The target is the CxC5 like cysteine cluster associated with KDZ domain-containing protein from Synergistales, or possibly one domain of it: MQETPCCPRFDPEPWDGKTNEWNEKPFLAATMPVLFHMPFPRLVNRTMTRLWQRAQEYSIAPDMEDFLLLVHDPSPWKSRYYLAVTGVHPDLEKDMVTFSGTFICRVFDGPYNDVPKFMAEADAWLRSIDKTPKEHFFFFTTCPRCARIYGHNYMVDFVRV

The starting design is an 81-residue minibinder: MFFFDDFEEFFNSYSKYFRSFFNKKLLKKLLDFLKKLMSEEEYDKFIKENRRYLENIDDLKDMFEFFILIAEAIFEYLEKQ

Co-folded model of the target and the binder:
């Protein structure tokens, strides 16, 4: 019996090794608790729903082909979600963040438990080409169910250098 | 979009982390904390609505789900403050 995926299939080729030069790229941010990097599923769902709804309400939501959500855990107990948006809105100022600099992408395929390993692999690779990795932001391209259907759990590590 | 619409898939993604730290004493401590945060009426309702997890205390998947529900209830209560 076939299951219908809710997420589009991800093509890793144009992303792996891609360099992004950002200049005050706008994001809408939200923070939530995690337990040693394990998220709480209903809290994630509410946060994602709220981020998207606020982006739509203020007319800064991207087209779905440009969808980008970056995840960064500043500690094992806190996670920050950054939704790429089309502009800054003054009524959202406290939740708006802009990113500037060089972000280099590496694509990984594997379980969420391997993220620390993937970060170490990205760090080693960047250092081998004389780049200094500073921060990792992950784009998880599909939900767990779609990852099972597709047979791939692609994630994109955006590393600020 | 990164979203959890299937608890089975969430469980399969994180069960290894959960096994590494979970025990029934931790669950009891979280439940006792929730009881201290809530009114007696609120706590009794929460327990009534989630009674099936107390009846299946040896099922890892059910205990994982219950742990998540308790933690999320604590976060929701503290957020209202």
């Amino acid at each position: 019996m076939q299951e219908t995926p809710c997420c589009p299939r991800f093509d890793p080729e144009p992303w792996d090794g891609k360099t992004n030069e950002w200049n005050e790229k706008p994001f809408l941010a939200a923070t939530m608790p995690v337990l040693f990097h394990m998220p709480f599923p209903r809290l994630v769902n509410r946060t994602m729903t709220r981020l998207w709804q606020r982006a739509q309400e203020y007319s800064i939501a991207p087209d779905m082909e440009d969808f980008l959500l970056l995840v960064h855990d500043p500690s094992p107990w806190k996670s920050r979600y950054y939704l790429a948006v089309t502009g800054v809105h003054p009524d959202l100022e406290k939740d708006m963040v802009t990113f500037s600099g060089t972000f280099i992408c590496r694509v990984f395929d594997g379980p969420y438990n391997d993220v620390p390993k993937f970060m170490a692999e990205a760090d080693a690779w960047l250092r081998s080409i004389d780049k200094t990795p500073k921060e990792h932001f992950f784009f998880f391209t599909t939900c767990p169910r779609c990852a099972r259907i597709y047979g791939h759990n692609y994630m994109v590590d955006f590393v600020r250098v | 979009m990164f979203f959890f619409d299937d608890f089975e898939e969430f469980f399969n993604s994180y069960s290894k982390y959960f096994r590494s730290f979970f025990n029934k004493k931790l669950l009891k401590k979280l439940l006792d904390f929730l009881k201290k945060l809530m009114s007696e009426e609120e706590y009794d309702k929460f327990i009534k609505e989630n009674r099936r997890y107390l009846e299946n205390i040896d099922d890892l998947k059910d205990m994982f789900e219950f742990f998540i529900l308790i933690a999320e209830a604590i976060f929701e209560y503290l957020e209202k403050q």

The site spans the target's Pro33 to Trp52, including a hydrophobic loop, together with Phe67, Tyr112 and the stretch from Phe140 to Arg148. The binder meets it with its N-terminal loop and its first and fourth helices. All structures and outcomes here are computed, and none has been confirmed by experiment. Each candidate is compared with the working design, the best so far. Mutated positions always belong to the binder.

Candidate 1, with histidine in place of Phe3 and leucine in place of Phe67, is predicted to bind more weakly. Position 3 trades the target's Asn45 for Cys143. The smaller Leu67 only grazes target Leu35, which also loses the binder's Phe21, so poorer burial of that leucine may contribute.

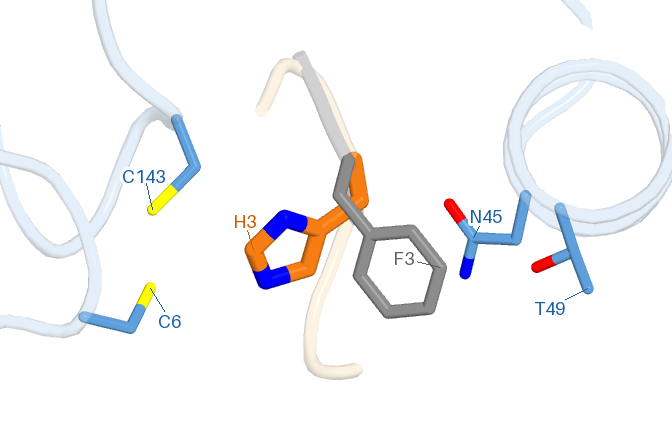
Histidine in place of Phe3 near target Asn45 and Cys143, with the old side chain gray, the new one orange and target residues blue. The close-ups each come from a single predicted structure, whose polar contacts are dashed; the text goes by what most predictions agree on, which may be fewer bonds.

Candidate 2 has tryptophan in place of Phe3 and isoleucine in place of both Phe64 and Phe67. The calculation disfavors it. Trp3 spreads from the target's Asn45 onto Val44, Met48, Phe140 and Thr142 to Pro144, and hydrogen-bonds to Tyr112. However, the binder's Phe2 leaves that patch, and the isoleucines lose the phenylalanines' contacts with target Met38 and Leu35. These losses may outweigh the gain.

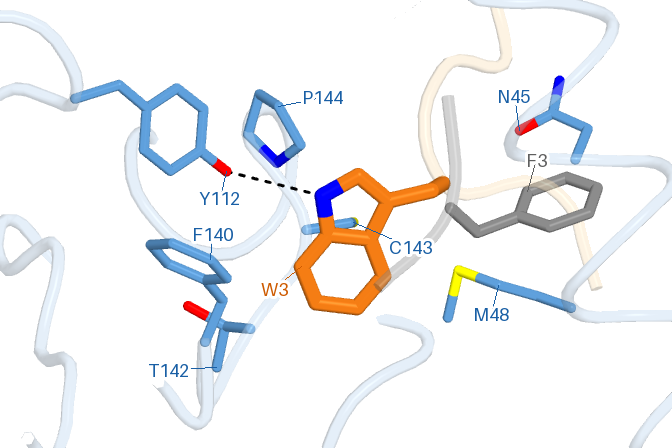
Tryptophan in place of Phe3 among target Met48, Tyr112, Phe140 and Pro144.

With aspartate in place of Glu9 and isoleucine in place of Phe18, candidate 3 is predicted to bind more weakly. Asp9 keeps glutamate's contacts, including the salt bridge to target Arg148, and neither residue at position 18 steadily touches the target. Neighboring aromatic residues shift, but the contacts offer no clear explanation.

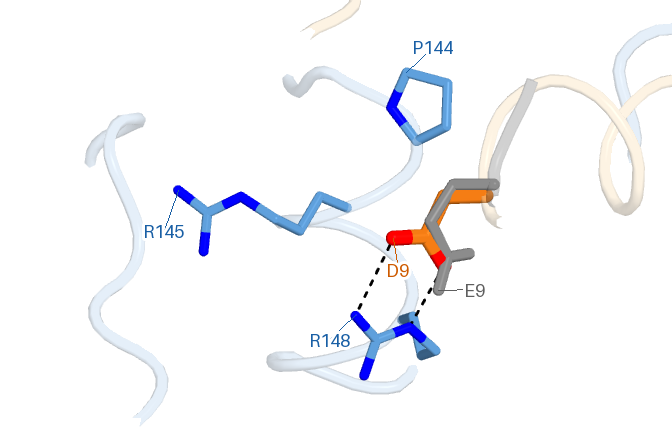
Aspartate in place of Glu9 beside target Pro144, Arg145 and Arg148.

Tyrosine in place of Phe10 and proline in place of Ile68 give candidate 4, which is strongly disfavored by the calculation. Its placement on the target is too uncertain to assign contacts. Phe10 ordinarily rests on target Pro39 and Pro41, and Ile68 on Phe40 and Pro41. Proline could distort the fourth helix, while tyrosine may bring a hydroxyl into nonpolar surroundings.

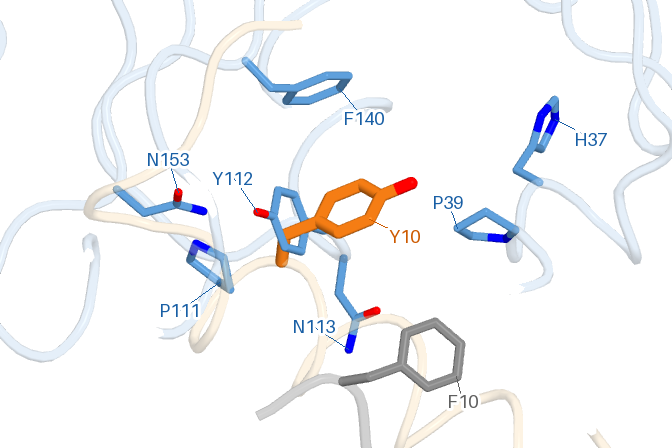
Tyrosine in place of Phe10, superposed on the earlier pose, near target His37, Pro39 and Tyr112.

Candidate 5 carries asparagine in place of both Phe2 and Asp6, and methionine in place of Ala71. It is predicted to bind much more tightly. Whereas Phe2 lies on the target's Val44, Tyr112 and Phe140, Asn2 rests against Asn45. The binder's Phe3 now reaches target Thr142 and Cys143 and makes a backbone hydrogen bond to Asn45, suggesting that a smaller, polar neighbor lets it settle. Position 6 still only brushes target Arg145, and Met71 keeps alanine's contact with Phe40, perhaps covering the ring more fully. No mutation can be credited alone, and all three enter the working design.

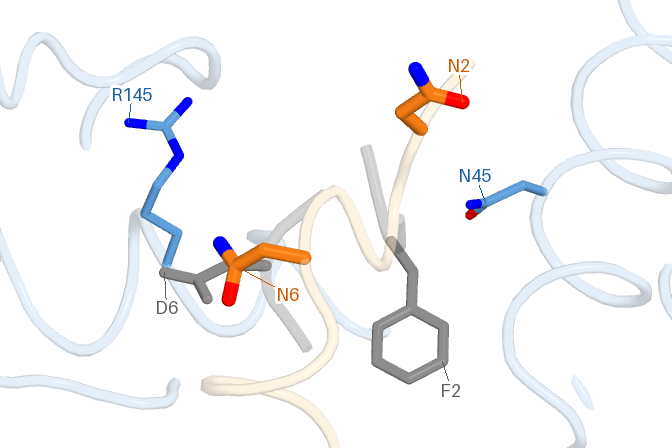
Asparagine in place of Phe2 and Asp6 near target Asn45 and Arg145, with the old binder superposed on the new pose.

Candidate 6 has phenylalanine in place of Asn2, valine in place of Ile68 and phenylalanine in place of Met71. Predicted binding is much weaker, and no reliable pose emerges. Besides reversing the change beside target Asn45, it shortens one side chain on target Phe40 and makes another bulkier and stiffer, which may spoil the fit around that ring.

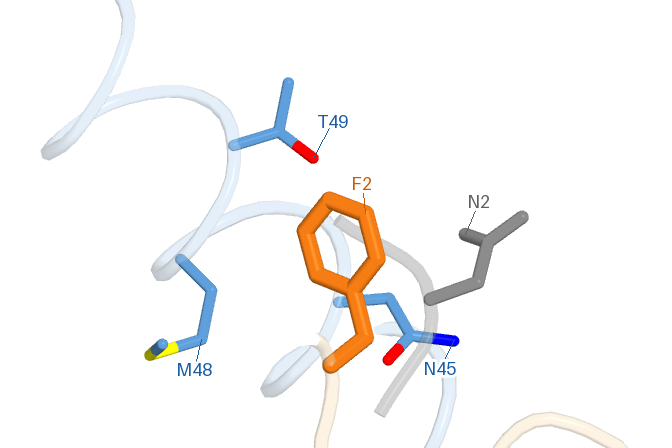
Phenylalanine in place of Asn2 near target Asn45, Met48 and Thr49.

The mutations in candidate 7 are tyrosine in place of Asn2, isoleucine in place of Tyr14 and tryptophan in place of Phe67. The calculation strongly disfavors them and cannot settle on a complex. Isoleucine probably cannot span target Met38, Pro39 and Tyr112 as Tyr14 does, and the larger rings may crowd target Asn45 and Leu35.

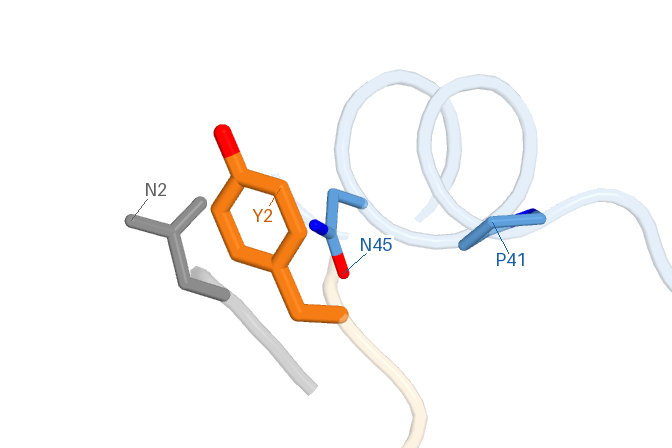
Tyrosine in place of Asn2, superposed on the earlier pose, near target Pro41 and Asn45.

Candidate 8, bearing glutamine in place of both Phe4 and Glu72 and valine in place of Phe75, is predicted to bind far more weakly. Its pose is unresolved. In the working design, Phe4 nestles among target Pro39, Pro41, Val44 and Pro144, Glu72 forms a salt bridge with Arg42, and Phe75 covers Pro33, Phe40 and Leu43. Removing both rings and the charge plausibly undermines both ends of the interface.

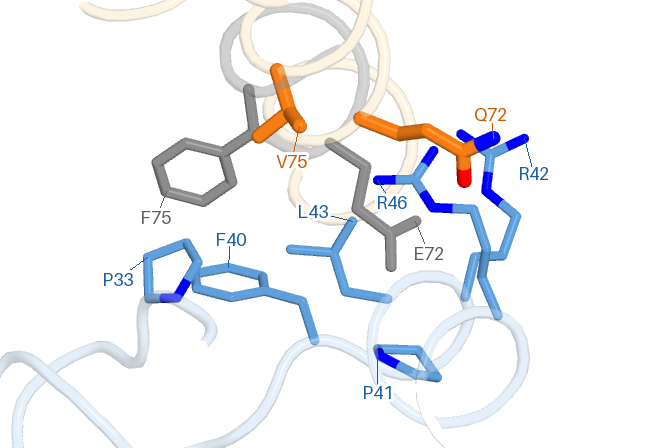
Glutamine in place of Glu72 and valine in place of Phe75, superposed on the earlier pose, near target Pro33, Phe40 and Arg42.

Candidate 9 puts aspartate in place of Phe3, phenylalanine in place of Tyr17 and tyrosine in place of Phe21. It is heavily disfavored by the calculation, with no dependable placement. A carboxylate seems ill suited to Phe3's largely nonpolar niche by target Val44, Met48 and Pro144. Phe17 also lacks the hydroxyl Tyr17 can offer the backbone of target Leu35, while Tyr21 adds one near that leucine's side chain.

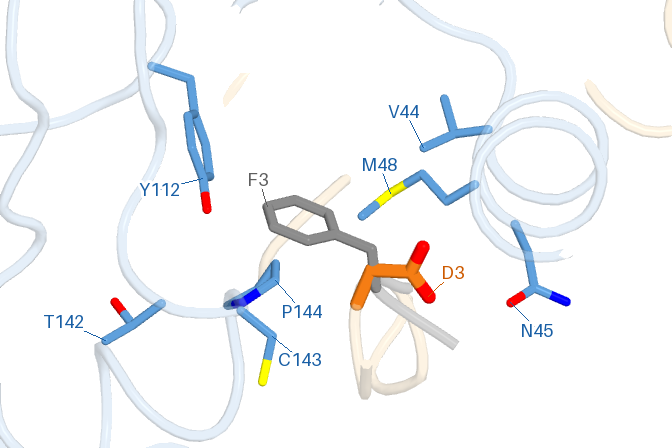
Aspartate in place of Phe3 among target Val44, Met48, Cys143 and Pro144.

With leucine in place of Asn2, threonine in place of Phe3 and phenylalanine in place of Tyr14, candidate 10 is predicted to bind more weakly. Leu2 moves from the target's Asn45 to Tyr112 and Phe140, echoing the original Phe2, and Thr3 only skims the niche Phe3 fills. Phe14 retains tyrosine's partners, target Met38, Pro39 and Tyr112, so the N-terminal changes are the likelier cause.

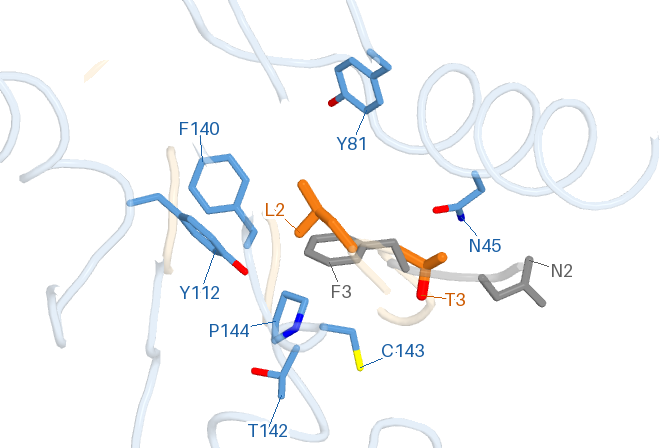
Leucine in place of Asn2 and threonine in place of Phe3 near target Asn45, Tyr112, Phe140 and Cys143.

Candidate 11 introduces leucine in place of Phe21, phenylalanine in place of Leu69 and lysine in place of Glu79. The calculation disfavors it by a wide margin and leaves its position uncertain. Lys79 replaces a salt bridge to target Arg46 with possible repulsion, and Leu21 may cover target Leu35 less well than the ring. Leu69 scarcely touches target Arg42, so its replacement is hard to judge.

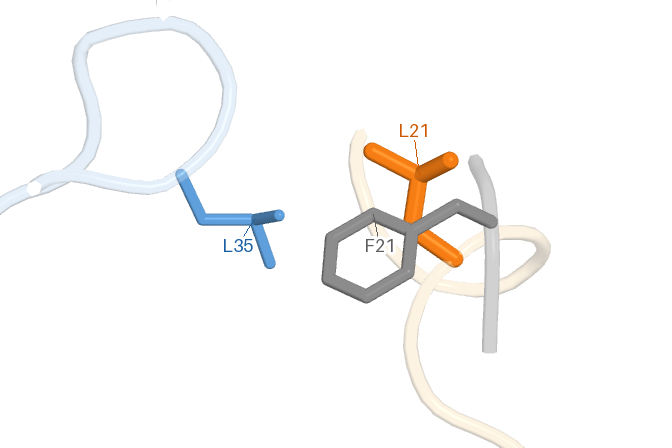
Leucine in place of Phe21, superposed on the earlier pose, beside target Leu35.

Lysine in place of Phe3, proline in place of Phe10 and lysine in place of Glu76 make up candidate 12. It is predicted to bind much more weakly and has no trustworthy pose. Charge again enters Phe3's niche, and proline removes the ring from target Met38, Pro39 and Pro41 while possibly disrupting the first helix. Glu76 only brushes target Arg46, but lysine there could be repelled.

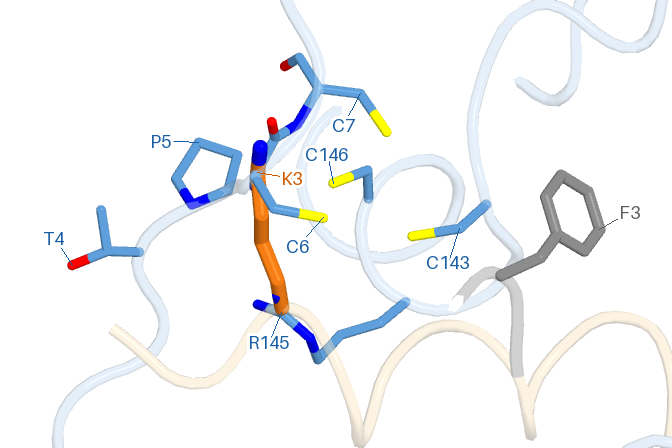
Lysine in place of Phe3, superposed on the earlier pose, near target Cys6, Cys143 and Arg145.

Candidate 13, with tyrosine in place of Phe4, lysine in place of Ser13 and leucine in place of Phe67, is strongly disfavored by the calculation. No clear docking arrangement is found. The proline-lined pocket around Phe4 may not accept a hydroxyl, and lysine may be too long where Ser13 meets target Tyr112. Leu67 repeats a mutation that loosens contact with target Leu35 in candidate 1.

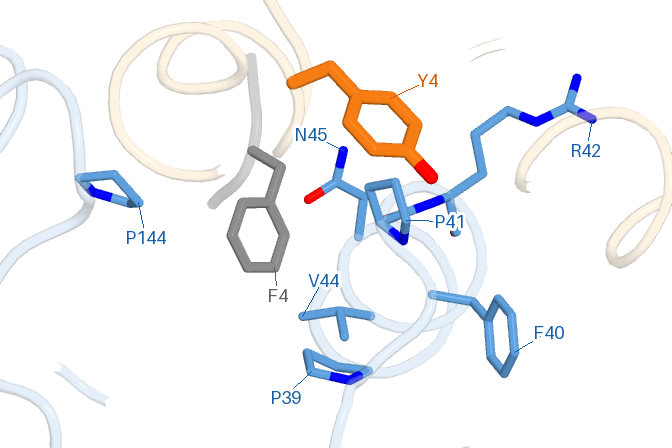
Tyrosine in place of Phe4, superposed on the earlier pose, among target Pro39, Pro41, Val44 and Pro144.

Candidate 14 has glutamine in place of Phe4, histidine in place of Tyr14 and leucine in place of Phe75. It is predicted to bind far more weakly, with an ill-defined pose. Each mutation puts a smaller or more polar side chain where a ring covers the target's Pro33 to Pro41 stretch, so lost hydrophobic burial is a reasonable inference.

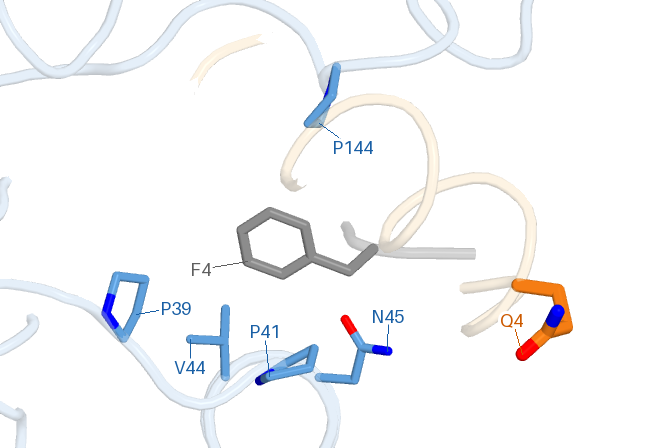
Glutamine in place of Phe4, superposed on the earlier pose, among target Pro39, Pro41, Val44 and Pro144.

Candidate 15 combines aspartate in place of Glu9 with glutamine in place of Tyr17, and is predicted to bind more tightly. Gln17 keeps tyrosine's contact with target Met38 but hydrogen-bonds to the backbone of Phe36 instead of Leu35, a role suited to a flexible amide. Asp9 preserves the salt bridge to target Arg148, and the binder's Asp5 now lies against Arg145. Because Asp9 also appears in the disfavored candidate 3, Gln17 may matter more, although the backgrounds differ. Both mutations are carried forward.

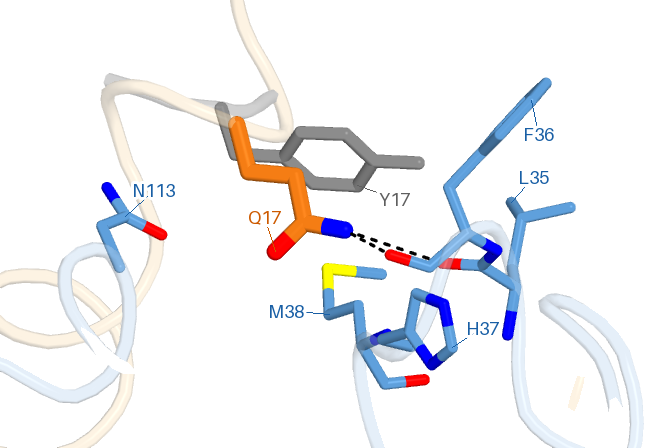
Glutamine in place of Tyr17 beside target Leu35, Phe36 and Met38.

The best design overall differs from the start by Asn2, Asn6, Asp9, Gln17 and Met71, and is predicted to bind much more tightly, with a confidently modelled interface: MNFFDNFEDFFNSYSKQFRSFFNKKLLKKLLDFLKKLMSEEEYDKFIKENRRYLENIDDLKDMFEFFILIMEAIFEYLEKQ

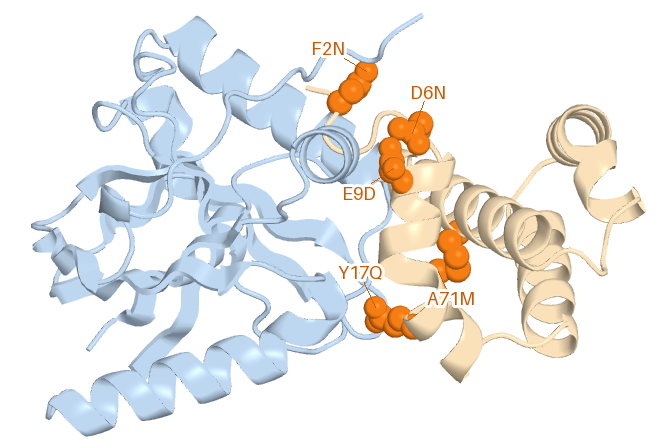
The final complex, with the target pale blue, the binder pale orange and side chains that differ from the start as orange spheres.

The predictions favor a binder that covers this target's hydrophobic loop with aromatic rings: Phe10 and Tyr14 around target Met38 to Pro41, Phe21, Phe64 and Phe67 over Leu35 and Met38, and Phe75, supported by Ile68 and Met71, around Phe40. At the binder's N-terminus they favor Phe3 against target Met48 and Cys143 and Phe4 among the prolines, both with backbone hydrogen bonds to Asn45, preceded by a small polar residue. Position 17 suits a hydrogen-bond donor able to reach the target backbone, and acidic residues at binder positions 5, 9 and 72 complement target Arg145, Arg148 and Arg42.

The calculation disfavors candidates that shrink the rings at positions 3, 4, 67 or 75, put charge at position 3, return a bulky hydrophobic residue to position 2, place proline in the contacting helices or bring lysine near target Arg46. Since every candidate combines mutations, these preferences remain inferences from groups of changes.